# A nanobody built around a target arginine

One arginine dominates this site on an N-acetyltransferase domain-containing protein from Bacillota. It projects from a helix, and the starting nanobody meets it in three ways: an aspartate pairs with its charge, an asparagine hydrogen-bonds to it, and tyrosines pack against it. Beside it, the nanobody's CDR3 loop reaches into a largely hydrophobic pocket.

Target sequence: MGDVFDALPVLETNRLKLRKITVGDVEDMYLYCSNEEVPRYASWNPHKTITETKEAIERVLVQWDNKSLVHWGIEYKENSRLIGTIEFATWDRQHKIAEIGYALSPDYWGKGIATEAAREVIKFGFTHMDLVRIQAKCYLENIGSARVMEKAKMSFEGIIRKGLFIKGRHQDLKMYSILKEEFQSIR

Starting nanobody: QVQLQESGGGLVQAGGSLRLSCTTSGFTFSINDMSWFRQAPGEEREFVGAINLSGGRTDYADSVKGRFTISRDNAKNTFYLQMNSLKTEDTAVYYCAAYRNIGRGLFDYEKYWGQGTQVTVSS

Modelled complex:
């Protein structure tokens, strides 16, 4: 497989365009990154200024060539707005395992959008990144994220007790995964 | 204790040059990348430019492209901002920031700030 960072492909679904983020996305991204509900189950805090969001975008753009970051902006085709991001949060090339993470504007929750994006990224991972396993984790309390993983046909593997120390407490995590042979048998 | 210390600021006439330094110390972990920012009185803090440590890639705000250059000296744990063709609108306190990844998500990082150094460009 070629170097993903030199030519990150645009992925398209019925409603979504998954593309590289740009500094032009700062206003749309700030709208959801400043909402306290979005990072409720994440390691980061809501942005207090648009400058914080711009800094994060610029930082990611500098790091793009590090071969360790595979990020897509989620563009909603109907209005051309950036409504979230989806990425492989980790990529273990030796063991051929990657982990999905995403953030989505609350205005687009409950519409199957996160599932739609996740399915397309899973397809990309198995067809272009030489993966054997794609996984995802969520906090026990994050029912929405768990549902997304189930709808993306990922299997529940169990609970990682005290798997992450974030915002002053150890969090139990649900682990989900999908294997390459499972993906291939669904198609 | 983690520290970033800027130096090299001062007064310079328009058209002149300055070189700022940011020396890092006290890190028990690897820094992934670093950035320069500036803040003029009454203004919001503004991105100036950044460098990643693994690839040597840089990025610059449009207002400084072609005039400013970021570089590093790993042996001295020091990062530089070379500022050429200075303009009065470049007057600001300049800050360096260093970043440590704590995950691979867009916002999964810790940021450490320097104390700032004043740059004043007179006409």
């Amino acid at each position: 497989m070629g170097d993903v960072f030199d030519a990150l492909p645009v992925l398209e679904t019925n409603r979504l365009k998954l593309r590289k983020i740009t500094v032009g996305d700062v206003e749309d991204m700030y709208l959801y990154c400043s909402n306290e509900e979005v990072p409720r189950y994440a390691s980061w805090n809501p942005h207090k200024t648009i400058t914080e969001t711009k800094e994060a975008i610029e930082r990611v753009l500098v790091q793009w060539d590090n071969k360790s970051l595979v990020h897509w902006g989620i563009e909603y085709k109907e209005n051309s707005r950036l409504i979230g991001t989806i990425e492989f949060a980790t990529w273990d090339r030796q063991h051929k395992i990657a982990e999905i993470g995403y953030a989505l504007s609350p205005d687009y929750w409950g519409k199957g959008i996160a599932t739609e994006a996740a399915r397309e990224v899973i397809k990309f991972g198995f067809t272009h990144m030489d993966l054997v396993r794609i996984q995802a984790k969520c906090y026990l309390e994050n029912i929405g994220s768990a549902r997304v993983m189930e709808k993306a046909k990922m299997s529940f593997e169990g609970i990682i007790r005290k798997g992450l120390f974030i915002k002053g407490r150890h969090q139990d995590l649900k682990m989900y995964s999908i294997l390459k042979e499972e993906f291939q048998s669904i198609r | 204790q983690v520290q970033l210390q800027e130096s090299g600021g001062g007064l310079v006439q328009a058209g002149g040059s300055l070189r700022l330094s940011c020396t890092t110390s006290g890190f028990t972990f690897s820094i992934n990348d670093m950035s320069w920012f500036r803040q003029a009185p009454g203004e919001e803090r503004e991105f100036v430019g950044a460098i990643n440590l693994s690839g040597g890639r840089t990025d610059y705000a449009d207002s400084v492209k072609g005039r400013f250059t970021i570089s590093r000296d790993n042996a001295k744990n020091t990062f530089y901002l070379q500022m050429n063709s200075l303009k009065t609108e470049d007057t600001a306190v300049y800050y360096c920031a260093a970043y440590r990844n704590i995950g691979r998500g867009l916002f999964d990082y810790e940021k450490y700030w320097g104390q700032g150094t004043q740059v004043t460009v007179s006409s």

Positions count from 1 along these sequences, not by Kabat or IMGT, which makes the arginine target R59. All structures here are predicted, and designs are ranked by a computational score, not by experiment. Edits always refer to the binder. In close-ups, old side chains are gray, new ones orange and target residues blue.

## 1. F29S, R57T and L106M

In CDR1, F29 had no steady target contact. In CDR2, R57 formed a salt bridge with target D65, while L106 in CDR3 lay against target I21, M29 and V60.

The variant ranked better and became the running best. S29 also stays clear of the target, and T57 rests on target N66. M106 keeps target M29 and V60 and trades I21 for H71 and T85. Flexible, unbranched methionine may follow the pocket better than leucine, but none of the three edits can be credited alone.

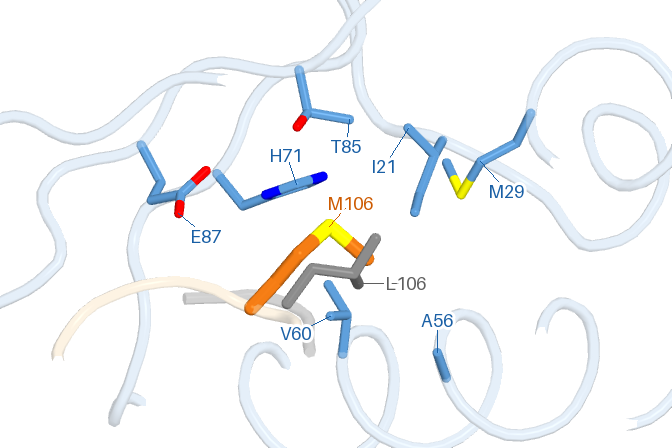
L106M with target I21, M29, A56, V60, H71, T85 and E87. These views use one predicted model apiece and draw its polar contacts as dashes; the discussion ignores those that don't recur across predictions.

## 2. D33E, G105H and F107L

D33 in CDR1 paired with target R59. In CDR3, G105 barely touched target E87, and F107 sat among target M29, C33, W44, H47 and A56.

This design ranked worse. E33 retains the salt bridge and H105 reaches target E87, Y102 and A103, but L107 misses target C33 and A56, and binder M106 leaves target M29. A less completely filled pocket may outweigh the histidine's new contacts, although the edits are not separated here.

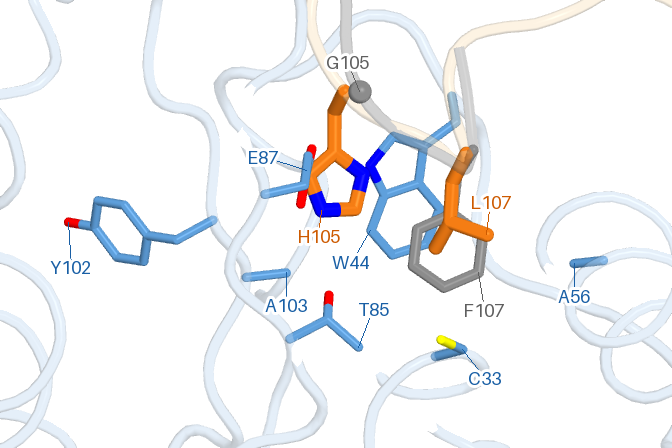
F107L and G105H with nearby target residues.

## 3. F107Y

This edit adds only a hydroxyl to the ring lodged among target M29, C33, W44, H47 and A56.

The variant ranked far worse and had no confident pose. Plausibly, the pocket offers neither room nor a hydrogen-bond partner for the hydroxyl, which would have to shed water to enter.

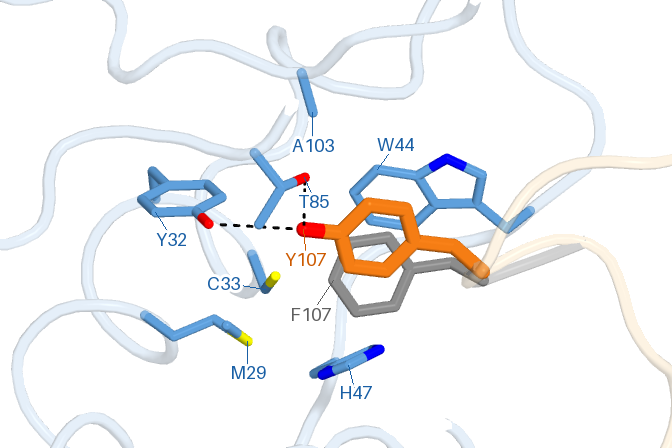
F107Y with target M29, Y32, C33, W44, H47, T85 and A103.

## 4. R104G

R104 in CDR3 lay along target A89, T90 and E99. It formed a salt bridge with that glutamate but also approached the positive charge of target K137.

Removing the side chain ranked better, giving a new running best. G104 only grazes target L69 and A89. Relief from charge repulsion, or glycine's greater backbone freedom, may be worth more than the lost ion pair.

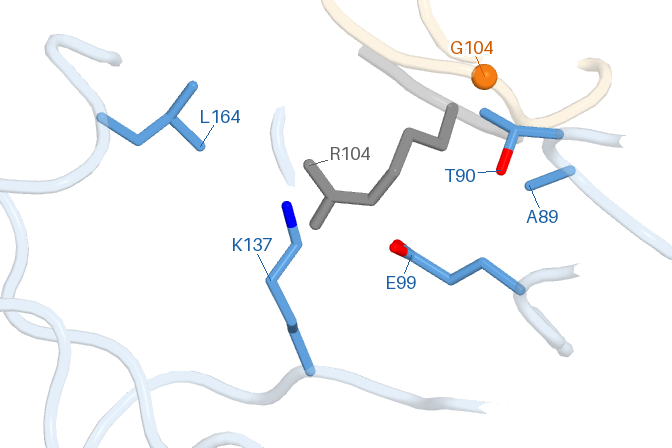
R104G with target A89, T90, E99, K137 and L164.

## 5. Y99F, M106L and K111P

All three positions belong to CDR3. Y99 packed on target R59, and K111 paired with target E55. M106 touched target M29, A56, V60, H71 and T85, and made a backbone hydrogen bond to target E87.

The combination ranked far worse. F99 still meets the arginine and L106 keeps the backbone bond, but the leucine shifts from target M29 and A56 toward L69. P111 has no steady contact, and binder D33, T57 and D108 lose theirs as well. Proline removes a charge and restricts the backbone, so it may have distorted the loop, though the other edits could share responsibility.

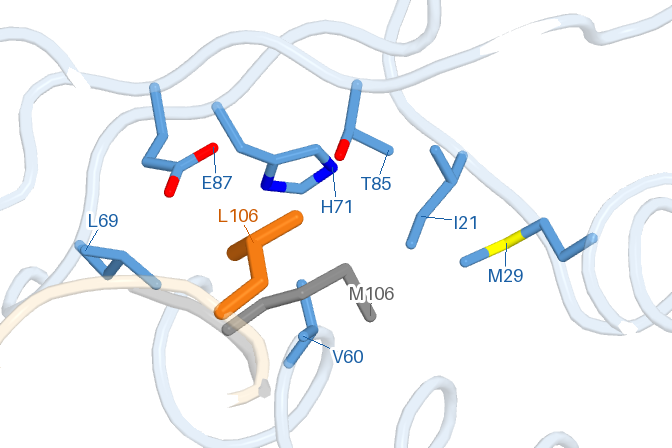
M106L with target I21, M29, V60, L69, H71, T85 and E87.

## 6. D33N, D59N and G104E

D33 supplied the counter-charge to target R59. Binder D59 in CDR2 rested on target V62, close to the like-charged target D65, and G104 made little contact.

The result ranked far worse, with no confident pose. Neutralizing binder D59 might ease repulsion, but N33 cannot form a salt bridge, and E104 restores bulk where removing it had helped. Either cost could be responsible.

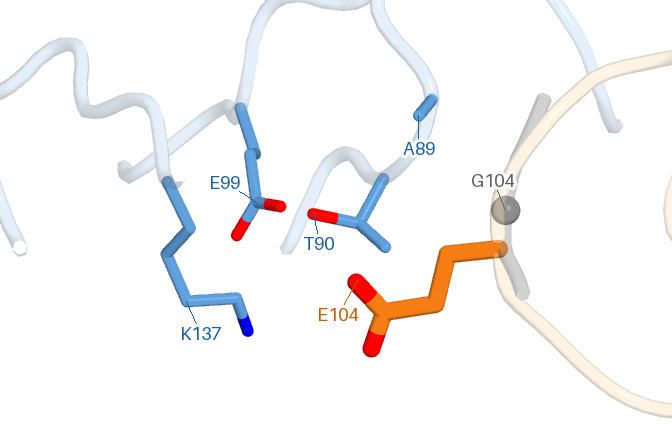
G104E with target A89, T90, E99 and K137.

## 7. D108M

D108 in CDR3 hydrogen-bonded to S43 in a target loop.

Methionine here ranked far worse. It packs on the serine without replacing the bond, and other contacts disappear: binder I102 with target S43, M106 with target T85, and F107 with target A56. The hydrogen bond probably helps hold CDR3 in register with the pocket.

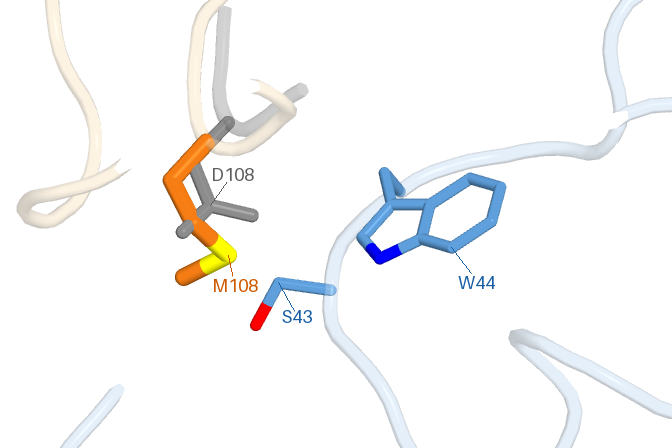
D108M with target S43 and W44.

## 8. D33M, T57N and Y99E

D33 and Y99 both engaged target R59, by charge and by packing respectively. T57 touched target N66.

This variant ranked far worse. E99 takes over the salt bridge, M33 lies on target V62, and N57 stays against target N66. Binder M106 gains a backbone hydrogen bond to the arginine but leaves target T85, and K111 loses target E55. Supplying the counter-charge from another position apparently does not reproduce the original arrangement.

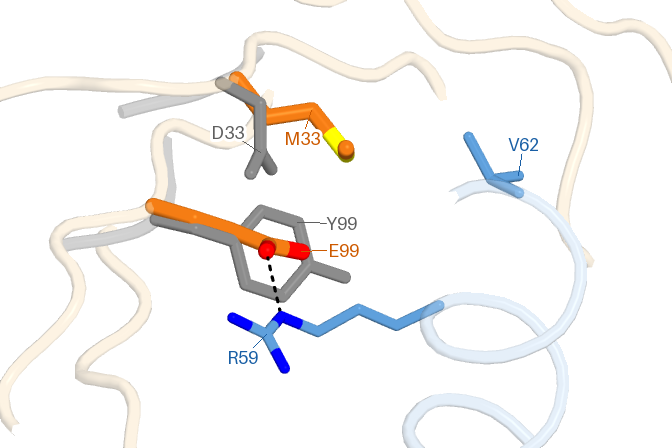
Y99E and D33M with target R59 and V62.

## 9. Y99L

Here the aromatic side chain lying against target R59 is exchanged for a branched aliphatic one.

The design ranked far worse and lacked a confident pose. An aromatic ring offers arginine a flat face and possible cation–π attraction. Leucine offers neither, which suggests that hydrophobicity alone is insufficient at this position.

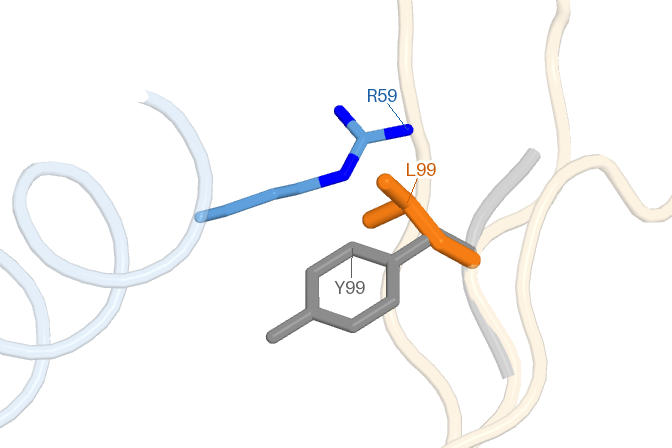
Y99L beside target R59, with the variant laid onto the earlier design's pose.

## 10. F107Q

F107 occupied the pocket lined by the target's sulfur-containing M29 and C33 and the rings of its W44 and H47.

Glutamine ranked far worse, and no confident pose emerged. A polar amide is costly to bury and cannot match a phenyl ring's surface, which probably makes it a poor fit for these neighbors.

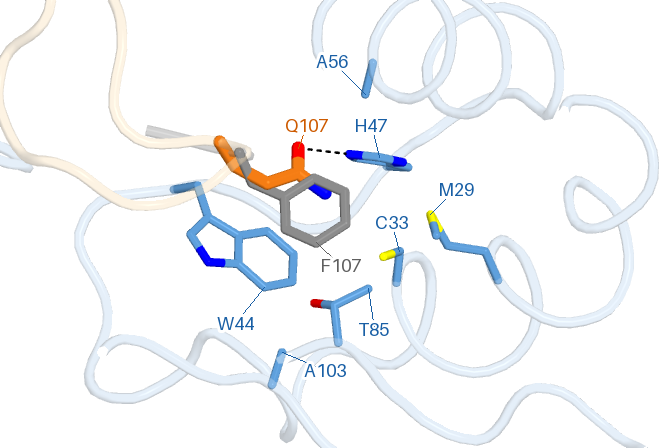
F107Q with target M29, C33, W44, H47, A56, T85 and A103.

## 11. D33E, M34L and Y99L

D33 and Y99 contacted target R59, whereas M34 in CDR1 had no steady target contact.

The trio ranked far worse. L99 does pack on the arginine in this prediction, but E33 loses the salt bridge and L34 remains out of contact. Binder F47 also parts from target V62, and T57 from target N66. Changing two of the arginine's partners together may have shifted the nanobody along the helix.

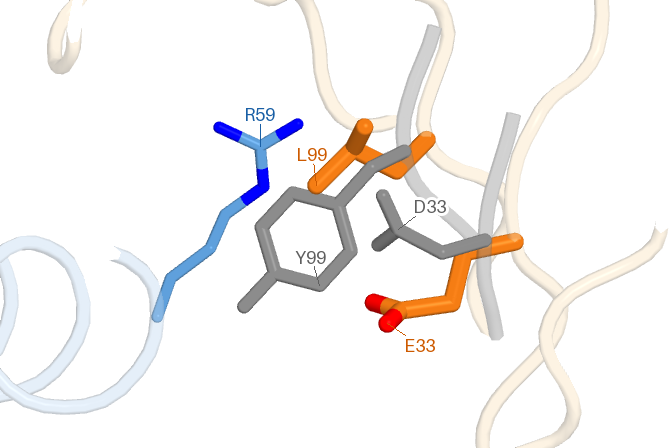
Y99L and D33E with target R59.

## 12. Y99F, M106L and K111F

Y99 lay on target R59, M106 sat in the pocket, and K111 formed a salt bridge with target E55.

The variant ranked far worse, without a confident pose. It differs from trial 5 only in having phenylalanine at 111, so proline is not needed for the drop. The shared losses of the tyrosine hydroxyl, the methionine and the lysine's charge all remain possible causes.

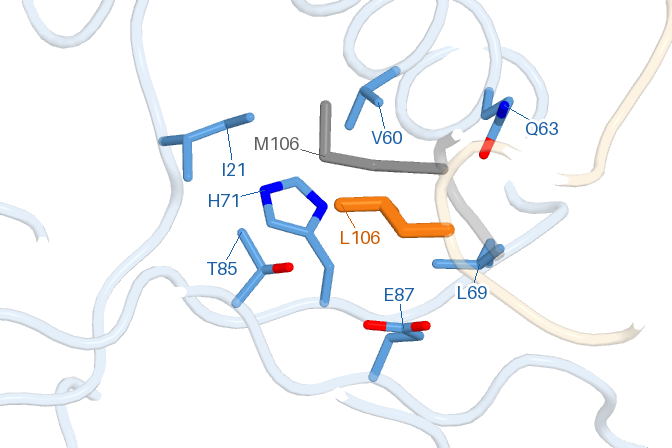
M106L with target I21, V60, Q63, L69, H71, T85 and E87.

## 13. D33E

The aspartate paired with target R59 gains one methylene group and keeps its charge.

This ranked worse. E33 still forms the salt bridge, so the contacts do not explain the difference. The longer side chain may pair with less favorable geometry or give up more freedom in doing so.

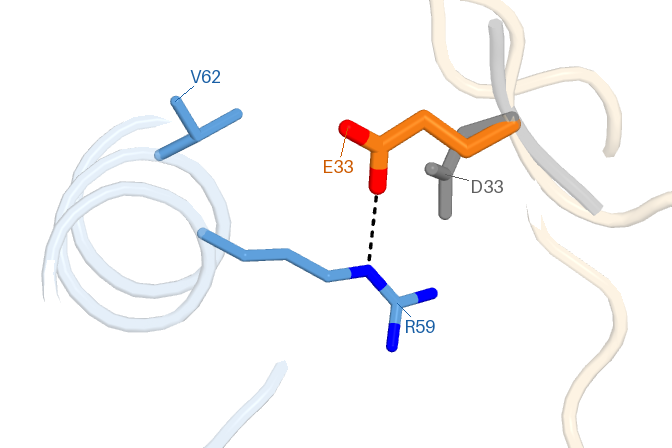
D33E with target R59 and V62.

## 14. D33E, Y99D and N101Q

All three residues met target R59: D33 through a salt bridge, Y99 by packing, and N101 in CDR3 through a hydrogen bond.

The design ranked far worse and gave no confident pose. Lengthening two partners while replacing the ring with a carboxylate probably disrupts the fit around the arginine, despite the extra negative charge. The effect of N101Q itself is unknown.

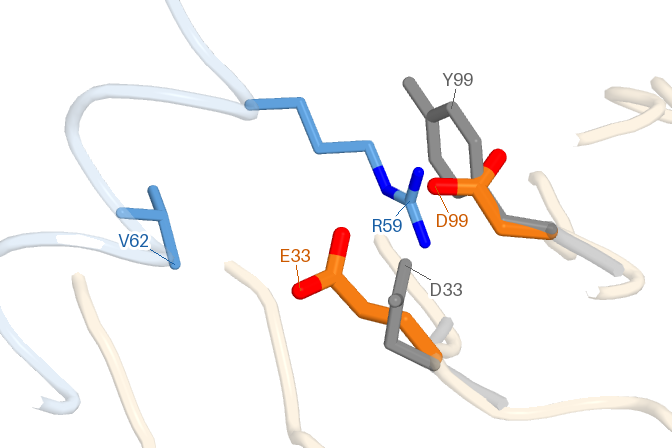
D33E and Y99D with target R59 and V62, the variant laid onto the earlier design's pose.

## 15. D33G

This edit removes the side chain that paired with target R59.

It ranked far worse, with no confident pose. Since glutamate alone caused a smaller drop, the missing carboxylate is the likely reason, although glycine could also loosen CDR1.

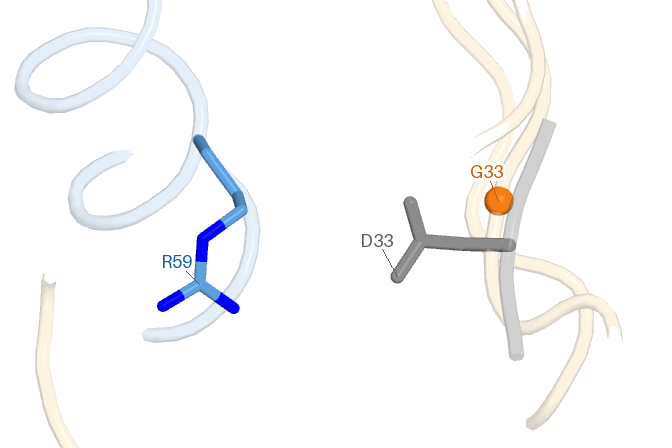
D33G with target R59.

## What this target wants

The best design overall came from trial 4. It carries F29S, R57T, R104G and L106M and ranked far better than the start, with a moderately confident predicted interface.

Final nanobody: QVQLQESGGGLVQAGGSLRLSCTTSGFTSSINDMSWFRQAPGEEREFVGAINLSGGTTDYADSVKGRFTISRDNAKNTFYLQMNSLKTEDTAVYYCAAYRNIGGGMFDYEKYWGQGTQVTVSS

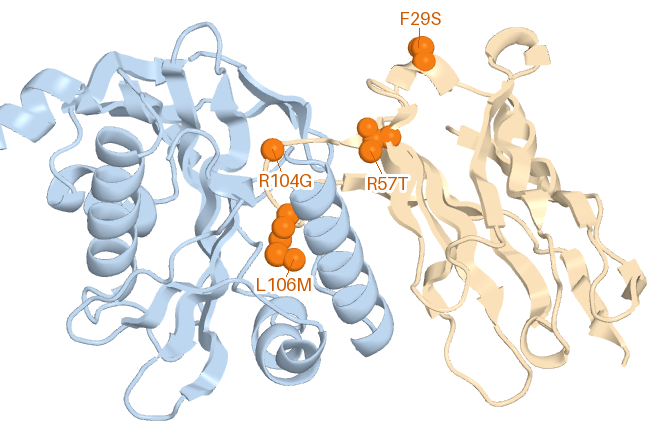
The whole final complex, with the target pale blue, the binder pale orange and side chains that differ from the start as orange spheres.

Around target R59, the predictions favor a short carboxylate at binder position 33 and a tyrosine at 99, accompanied by binder N101 and Y109. In the pocket they favor phenylalanine at 107, with a hydrogen-bonding aspartate at 108 facing target S43. Methionine at 106 and a lysine at 111 opposite target E55 belong to the best arrangement, though neither was tested alone. The binder's framework covers more of the helix, with F37, R45 and W113 on target E55 and F47 on target E58 and V62.

The predictions disfavor polar groups at binder position 107, loss of the charge at 33 or the ring at 99, and trading the hydrogen bond at 108 for packing. At 104, near target K137, they prefer glycine to arginine, even at the price of a salt bridge.